# Side-chain substitutions in a minibinder against methylmalonyl-CoA epimerase

The target was a Bacillaceae methylmalonyl-CoA epimerase, represented by this sequence: MENKVDHIGIAVHSIEKALSFYIDVLKLDLLGFEEVTIQQVKVAFLHAGNTKIELLEPTSQDSPIAKFLAKKGEGIHHIAFGVKNIESRLQEIKELGLPLIDEKPRQGAADMEIAFIHPKAANNVLIELCEKKRGER

The starting design was a 90-residue minibinder: MDIKMSASVDKNGEMTAEVEVLGKKFTVDSKGLTYLIHKTAFEVSKIKGKPITKKQLEDLKNLVKEFRKKKFTDETLEEMAEKLKKIVLQ

Computed backbone of the complex, before any changes:
């Protein structure tokens, strides 16, 4: 899944309260849930045509999502693009002089490696690059 | 295939579903029925290796709507667990 929107992450206070709009009103299919302990978030995945919606609920005040909610309230947290060779793509961005939040990939939801580009590079939108890597020997 | 499933609520309103399926056990804790019911169903689906169907998704939504109108007691949660078990065995 190259150079396509992989998902849109939406920060919410409660998946329990938010979920009905997407499944009952927008009639999106729920794909499942994940708890990402390192990031201190619960995630609900919804199918949205050729992309996904990720509802992001913090599990603690230390979560990046909790900090986002405190400053901005509920709303779109990031847009994620699927890439191949995320390390090479990050090096290219660095060589262009664009600011990165993550200079190296880290573990994200759905068995993805992820890295955030600083919003100043992209019209104040938090952009994630993501790549699903299989364990090579 | 046999599934063992029960649900209860504590004095703080925290609900717990306890499930055993194919020799694997898990629990789901939630203060709300939407997460409790859907998360439990998706965990069973994962263990069974069978995706949740559109019919099952619709039945899960209807189960949430039915039980949202009821008081959260051990008796009503056991009734919900029996219906949830039937949905996930489809």
């Amino acid at each position: 899944m190259e150079n396509k929107v992989d998902h849109i992450g939406i920060a919410v206070h409660s998946i329990e309260k938010a979920l009905s709009f997407y499944i009952d009103v927008l009639k999106l299919d729920l794909l499942g849930f994940e708890e990402v302990t390192i990031q201190q978030v619960k995630v609900a995945f919804l199918h949205a045509g050729n992309t996904k919606i990720e509802l992001l609920e913090p599990t603690s005040q230390d979560s990046p999502i909790a900090k986002f909610l405190a400053k901005k309230g509920e709303g779109i947290h990031h847009i994620a693009f699927g890439v191949k060779n995320i390390e090479s793509r990050l090096q290219e961005i660095k060589e262009l002089g664009l600011p990165l939040i993550d200079e190296k990939p880290r573990q994200g939801a759905a068995d993805m490696e992820i890295a955030f580009i600083h919003p100043k590079a992209a019209n104040n939108v938090l952009i994630e690059l993501c790549e699903k890597k299989r364990g090579e020997r | 295939m046999d599934i063992k499933m029960s649900a209860s609520v504590d004095k703080n309103g925290e609900m717990t579903a306890e499930v055993e399926v194919l020799g694997k056990k898990f629990t789901v804790d939630s203060k709300g029925l939407t997460y409790l019911i859907h998360k439990t169903a998706f965990e069973v689906s994962k263990i069974k290796g069978k995706p949740i169907t559109k019919k099952q998704l619709e039945d899960l939504k209807n189960l949430v709507k039915e039980f949202r109108k009821k008081k959260f007691t051990d008796e009503t949660l056991e009734e919900m667990a029996e219906k949830l078990k039937k949905i996930v065995l489809q």

The site ran from a target helix bearing Glu16, Leu19, Ile23 and Asp24, through the loop from Lys27 to Leu30, to a strand bearing Leu31, Gly32 and Phe33. The binder faced it mainly with two helices. All structures and binding effects described here were computed, not measured.

## The first helix and the target strand

L33M/Y35E/F42Y altered the binder's first helix. Leu33 and Tyr35 had made backbone hydrogen bonds to target Glu16, Tyr35 had also touched target Phe33, and Phe42 had covered the target from Leu30 to Phe33. Set against the starting design, the variant showed far inferior predicted binding and could not be placed reliably. Replacing an aromatic ring with a carboxylate near target Glu16 may have contributed.

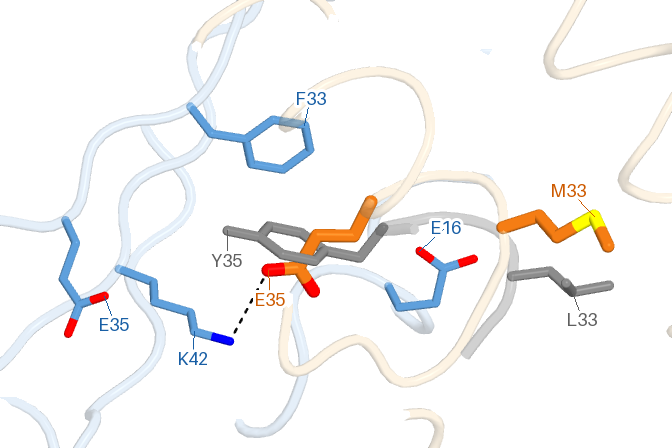
Binder substitutions Y35E/L33M near target Glu16 and Phe33, with old side chains in gray, new ones in orange and target residues in blue. Only one of the repeated predictions is pictured each time, with dashes for its possible hydrogen bonds; some don't hold up in repeat predictions, and the text doesn't count them.

K39L/F42V/L57G replaced binder Phe42 along with Lys39, which had rested on target Phe33, and Leu57, which had met target Asp29. The outcome was a strong destabilization of the modelled complex, with no dependable binding geometry. Valine and glycine offer less surface than the residues they replaced, so packing probably suffered on both binder helices.

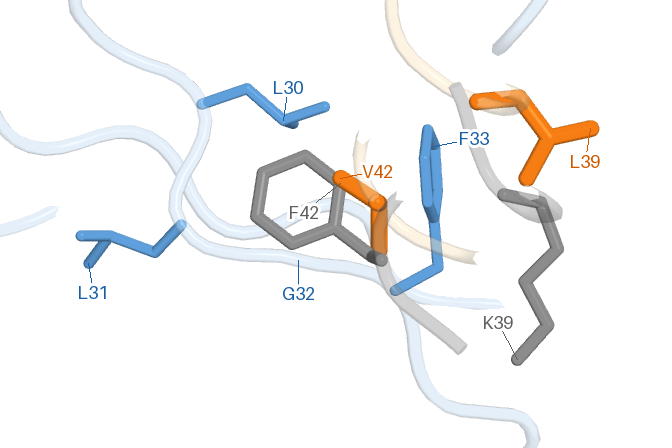
Binder substitutions F42V/K39L beside target Leu30, Leu31, Gly32 and Phe33.

S30Q/K39R/F42I changed the same two first-helix positions and binder Ser30, a strand residue that had grazed target Glu16. Predicted binding was severely impaired. The variant's position was too uncertain for contacts to explain the loss.

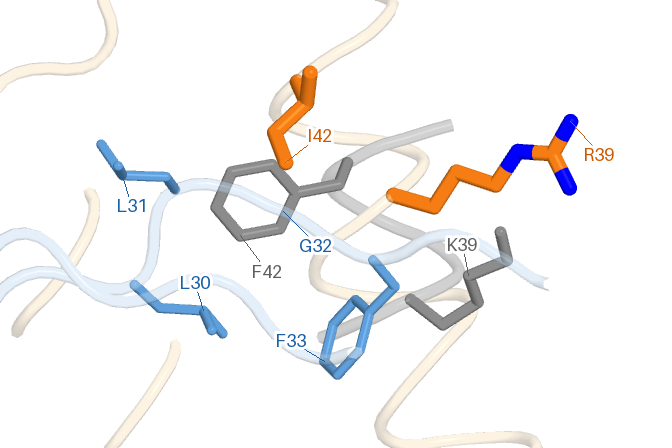
Binder substitutions F42I/K39R, superimposed on the earlier design's pose, with target Leu30 to Phe33.

H38M/K39I/K61V put hydrophobic residues in place of binder His38, which had lain against target Leu30 and Phe33, Lys39, also on Phe33, and Lys61, on target Ile23. Computed affinity sank far below that of the starting design, and no credible arrangement emerged. Added hydrophobicity was apparently not enough, even opposite nonpolar residues.

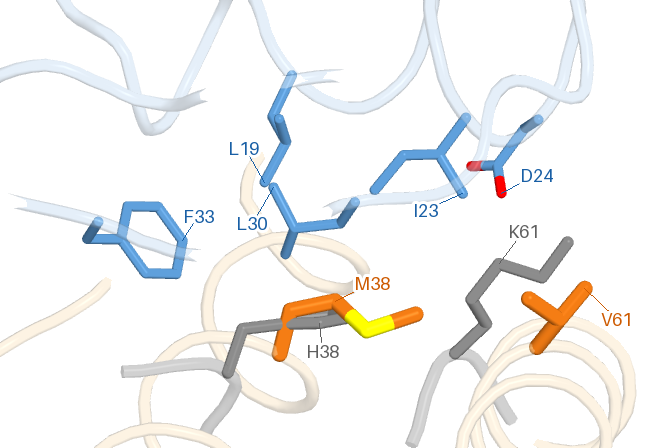
Binder substitutions H38M/K61V with target Leu19, Ile23, Asp24, Leu30 and Phe33.

K39E/F42A/K65R altered the binder's Lys39 and Phe42 over the target strand, plus Lys65, marginally in contact with target Asp24. With these substitutions, predicted binding went down sharply. The complex was poorly defined, plausibly because an alanine methyl group cannot cover the surface that a phenyl ring does.

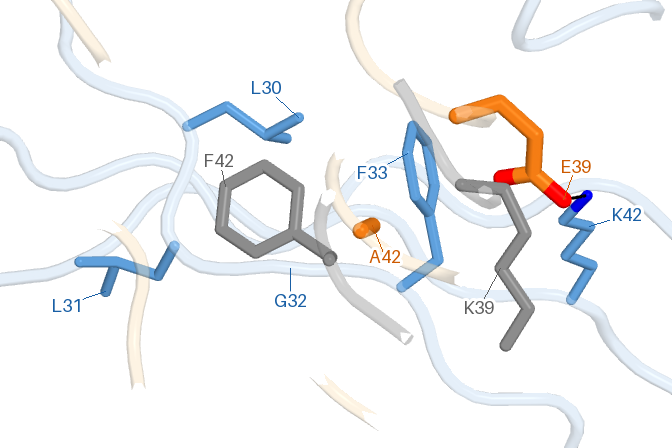
Binder substitutions F42A/K39E with target Leu30 to Phe33 and Lys42.

K39W/F42V changed only those two strand-facing binder residues. Compared with the starting design, its predicted binding was indistinguishable, and it was not retained. Trp39 lay on target Phe33, while Val42 reached target Leu30, Gly32 and Phe33. The binder shifted: its Leu33 and Thr34 lost their hydrogen bonds to target Glu16, Thr34 met target Ser20 and Ile23, and binder Asp29 formed a salt bridge with target Lys17. The large indole, or the shift itself, may have compensated for the smaller residue at 42.

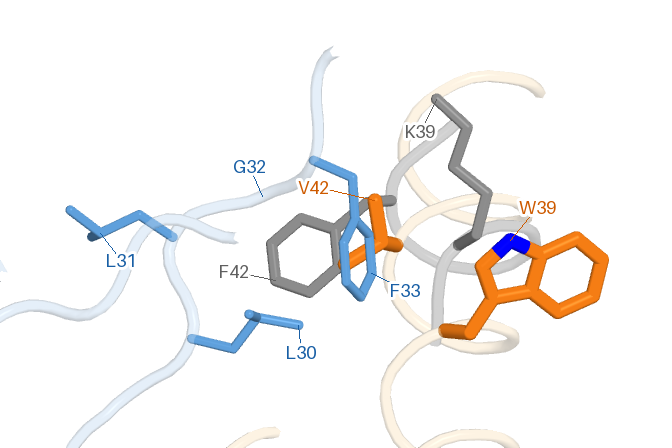
Binder substitutions F42V/K39W against target Leu30 to Phe33.

T34H/F42Y/K61N replaced binder Thr34, which had hydrogen-bonded to target Glu16 and touched Leu19, together with Phe42 on the target strand and Lys61 on target Ile23. The predicted result was a less stable complex. Without a trustworthy placement, the cause remained unresolved, and the starting design was kept.

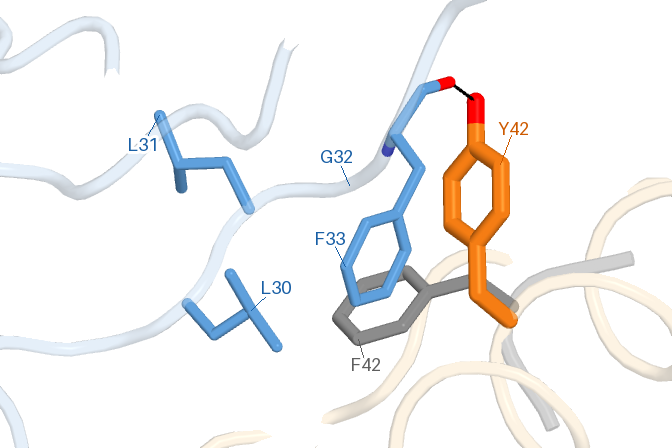
Binder substitution F42Y beside target Leu30 to Phe33.

## The binder scaffold and the target helix

D2N/A7G changed binder Asp2, in a loop, and Ala7, in the first strand, neither of which had touched the target consistently. Predicted binding was improved, and this became the best design so far. Neither new residue engaged the target, but the hydrogen bonds to target Glu16 from binder Leu33 and Thr34 gave way to bonds from Ser30 and the Lys31 backbone. An indirect adjustment of the binder's seating seemed likely, although contacts at the substituted positions explained nothing.

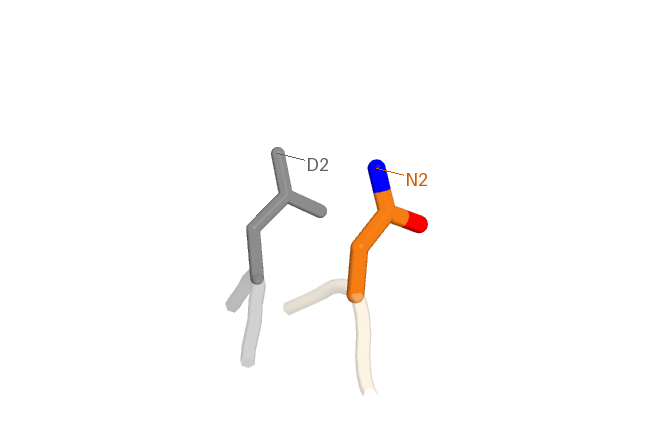
Binder substitution D2N, with no target residue near enough to be drawn.

K39G/F42I/K61R replaced the binder's strand-facing pair and its Lys61, which now touched target Ile23, bonded to the Lys27 backbone and paired with target Asp29. Expected affinity fell well below that of the best design so far. Arg61 kept the salt bridge, but neither Gly39 nor Ile42 packed against target Phe33, and binder Ser30 and Lys31 lost their hold on target Glu16. Uncovering the target's ring, and placing flexible glycine in a helix, were plausible costs.

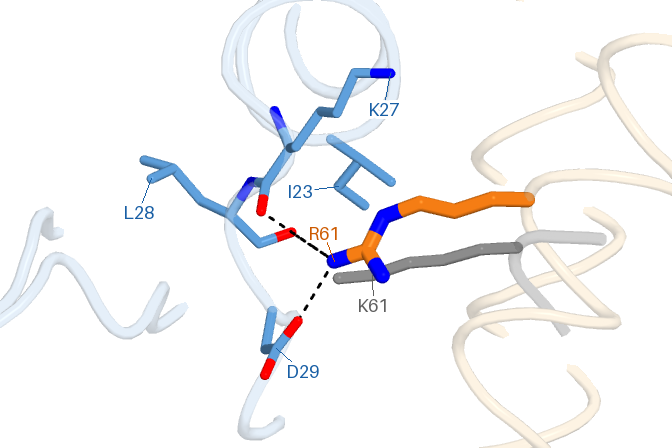
Binder substitution K61R with target Ile23, Lys27, Leu28 and Asp29.

D29F/T34W/L57M altered binder Asp29, at the fringe of target Glu16, binder Leu57, on target Asp29, and binder Thr34, by then nestled against target Ser20 and Ile23 and hydrogen-bonded to Asp24. Once these were applied, modelled binding dropped steeply and the binder had no well-defined position. Tryptophan may have been too bulky for the space threonine occupied against the target helix.

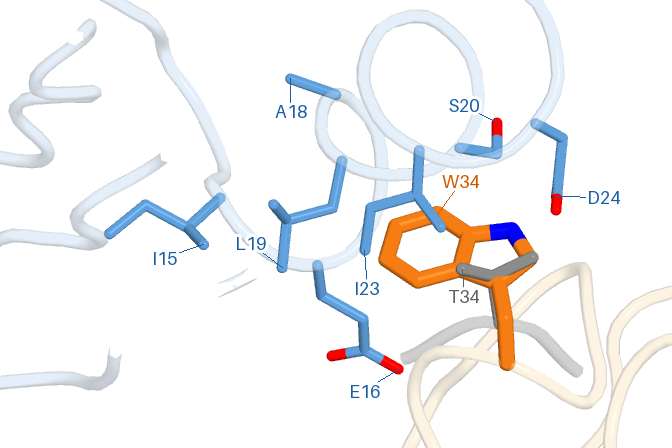
Binder substitution T34W with target residues including Leu19, Ser20, Ile23 and Asp24.

G32E/L36F/S45M changed binder Gly32, a loop residue that had brushed target Glu16, and the first-helix residues Leu36 and Ser45, which lacked persistent target contacts. Against the best design so far, predicted binding proved superior, and all three were carried forward. Glu32 packed against target Glu16 and Lys17, while Phe36 and Met45 stayed out of the interface. The longer side chain at 32 may have added useful surface near a positive charge, though the other substitutions could have steadied the binder's helix.

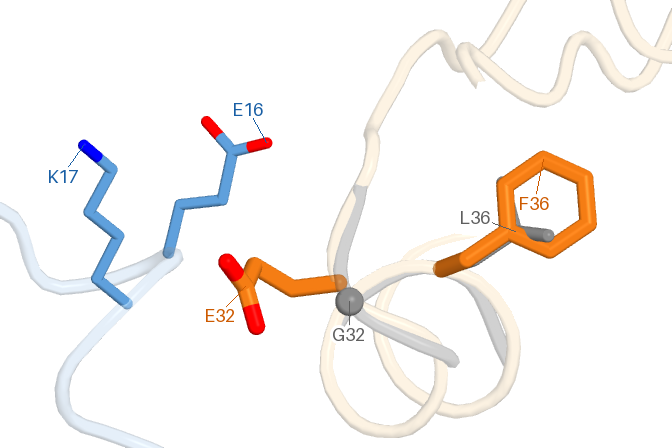
Binder substitutions G32E/L36F with target Glu16 and Lys17.

S30I/R68N replaced binder Ser30, hydrogen-bonded to target Glu16, and Arg68 of the second helix, salt-bridged to target Asp24. The effect was a marked destabilization of the computed complex. Neither new residue held a contact, binder Asp29 came close to the like-charged target Glu16, and binder Lys61 lost a bond to the target's Leu28 backbone. Depriving both acidic residues of these partners probably accounted for the decline, in unknown proportions.

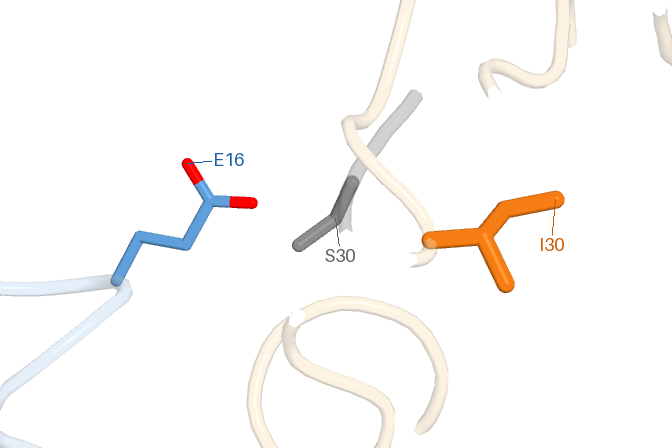
Binder substitution S30I near target Glu16.

## The second helix and the target loop

K39M/K61Q removed two binder lysines. Lys39 had rested on target Phe33, and Lys61 had engaged target Ile23, Asp29 and the backbone of Lys27 and Leu28. Predicted binding was preserved, and the variant was not adopted. Met39 still covered Phe33 and binder Tyr35 gained target Ile15, but Gln61 scarcely reached the target. The Lys61 network was therefore either less valuable than it looked or offset by the other changes.

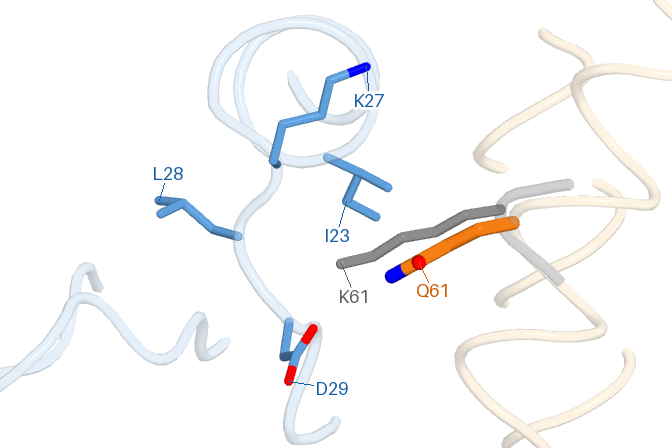
Binder substitution K61Q with target Ile23, Lys27, Leu28 and Asp29.

E18S/D29E/L57N changed binder Glu18, a strand residue without a steady partner, binder Asp29, just within reach of target Glu16, and binder Leu57, which had leaned on target Asp29. Predicted affinity rose, making this the best design so far. Asn57 kept that packing and added a hydrogen bond to the target's Leu30 backbone, whereas Ser18 and Glu29 gained no contacts. A small amide probably suited this polar stretch of loop better than leucine, although its effect was not isolated.

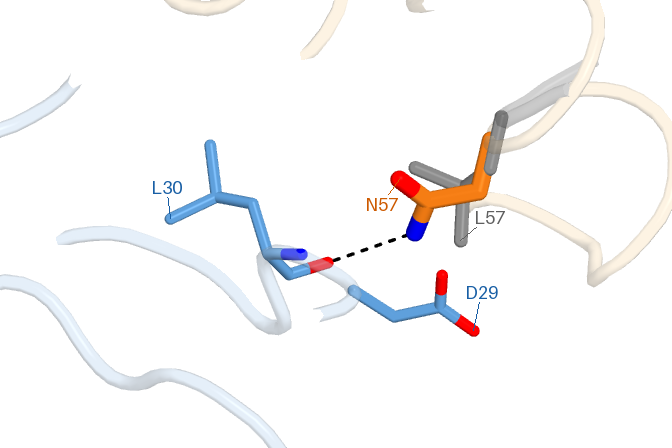
Binder substitution L57N beside target Asp29 and Leu30.

N57K/K61R lengthened two binder side chains that had contacted target Asp29 and the surrounding loop backbone. With both in place, computed binding went down. Lys57 kept the bond to target Leu30 and formed a salt bridge with target Asp29, but binder positions 54 and 61 lost theirs, and Arg61 did not bond to target Lys27. Three cationic side chains may have been competing for one carboxylate.

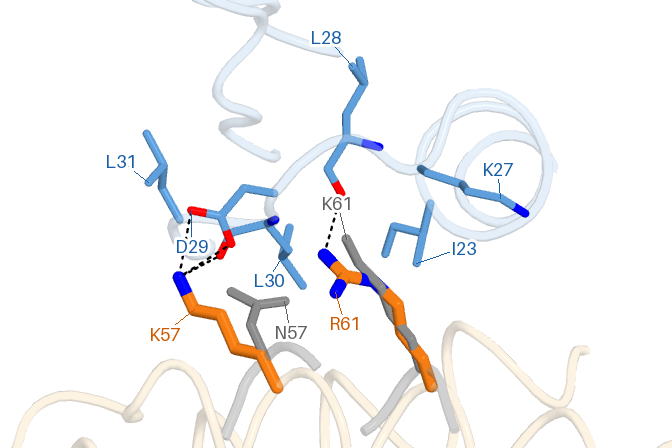
Binder substitutions K61R/N57K with target Ile23 and Lys27 to Leu31.

## The surface between target Glu16 and Phe33

Y35F/K39I/I52V altered binder Tyr35, which had spanned target Glu16, Leu19 and Phe33, its neighbour Lys39 on Phe33, and Ile52, a binder loop residue with no regular contact. Beside the best design so far, predicted binding was essentially the same, and the substitutions were set aside. Phe35 and Ile39 both met target Phe33, although Phe35 no longer reached Leu19 and binder Ser30 lost its packing on target Glu16. The tyrosine hydroxyl thus appeared dispensable.

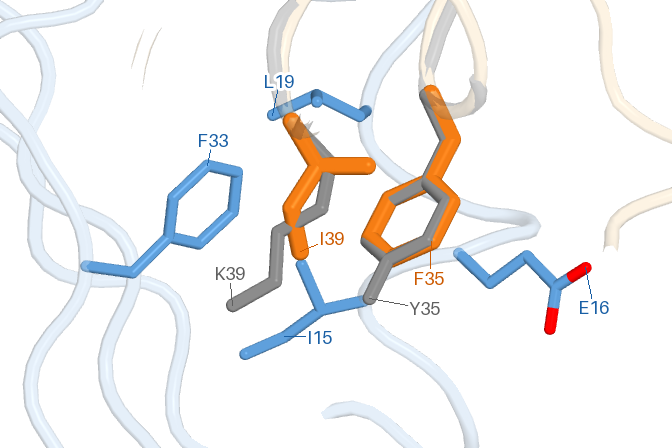
Binder substitutions Y35F/K39I with target Ile15, Glu16, Leu19 and Phe33.

Y35E/K39R/F42T replaced binder Tyr35, Lys39 and Phe42, all of which had packed around target Phe33. The outcome was a greatly destabilized complex in the prediction, with no reliable orientation. The likeliest reading was that removing both rings stripped away nonpolar cover while bringing a negative charge near target Glu16.

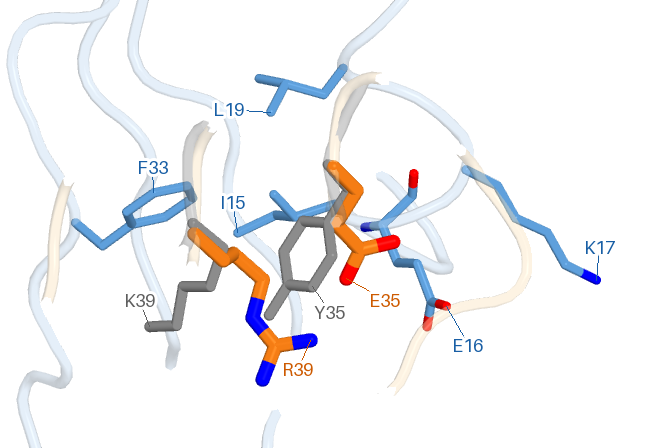
Binder substitutions Y35E/K39R, overlaid on the earlier design's pose, with target Glu16, Lys17, Leu19 and Phe33.

S30Q/F42L changed binder Ser30, the hydrogen-bond partner of target Glu16, and binder Phe42 on the target strand. Modelled binding was heavily impaired. Gln30 touched Glu16 without bonding to it, Leu42 missed target Leu31, and binder Glu32 lost target Lys17. Either the missing hydrogen bond or the reduced cover of the strand could have been responsible.

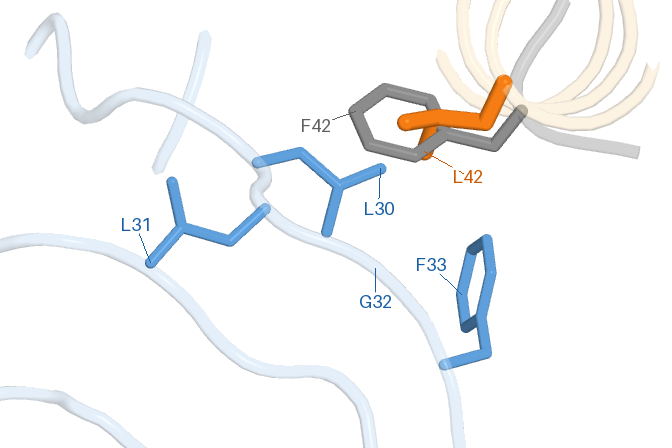
Binder substitution F42L against target Leu30 to Phe33.

## What the target asks of a binder

The best design overall combined D2N/A7G, G32E/L36F/S45M and E18S/D29E/L57N, and its predicted binding was far better than at the start. Its sequence was: MNIKMSGSVDKNGEMTASVEVLGKKFTVESKELTYFIHKTAFEVMKIKGKPITKKQNEDLKNLVKEFRKKKFTDETLEEMAEKLKKIVLQ

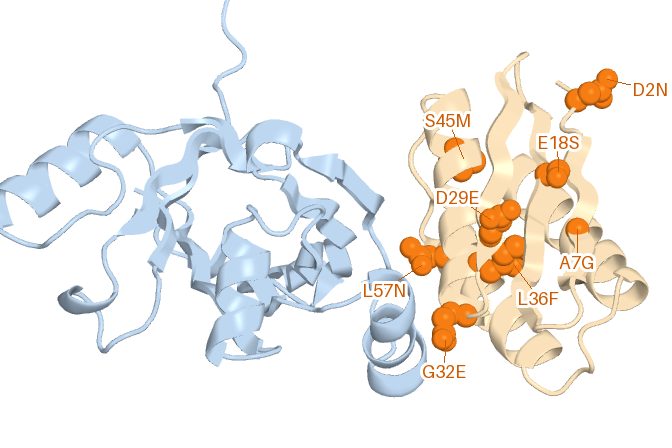
The whole final complex, with the target in pale blue, the binder in pale orange and side chains that differ from the start as orange spheres.

Over target Leu30 to Phe33, the predictions favored broad aromatic cover: Phe42 lying across the target's Gly32, supported by His38 and a tyrosine or phenylalanine at binder position 35. Every variant that replaced Phe42 fared worse except the one carrying Trp39, although Phe42 was never changed alone. Position 39 was more permissive, with methionine, isoleucine and tryptophan each appearing in a variant that held level.

Along the target helix, the predictions favored polar partners for the acidic residues, with binder Ser30 at Glu16 and binder Thr34 and Arg68 at Asp24, as well as binder Glu32 against Glu16 and Lys17. At the target loop, they favored a neutral hydrogen-bonding Asn57, with binder Lys54 and Lys61 pairing with target Asp29, though glutamine at 61 was tolerated alongside Met39.

The substitutions to avoid, each seen only in combination, were glutamate at binder position 35, larger residues at 30 or 34, glycine at 39, loss of Arg68 and further positive charge around target Asp29. Positions outside the interface also deserved attention, since one predicted gain came entirely from residues with no steady contact with the target.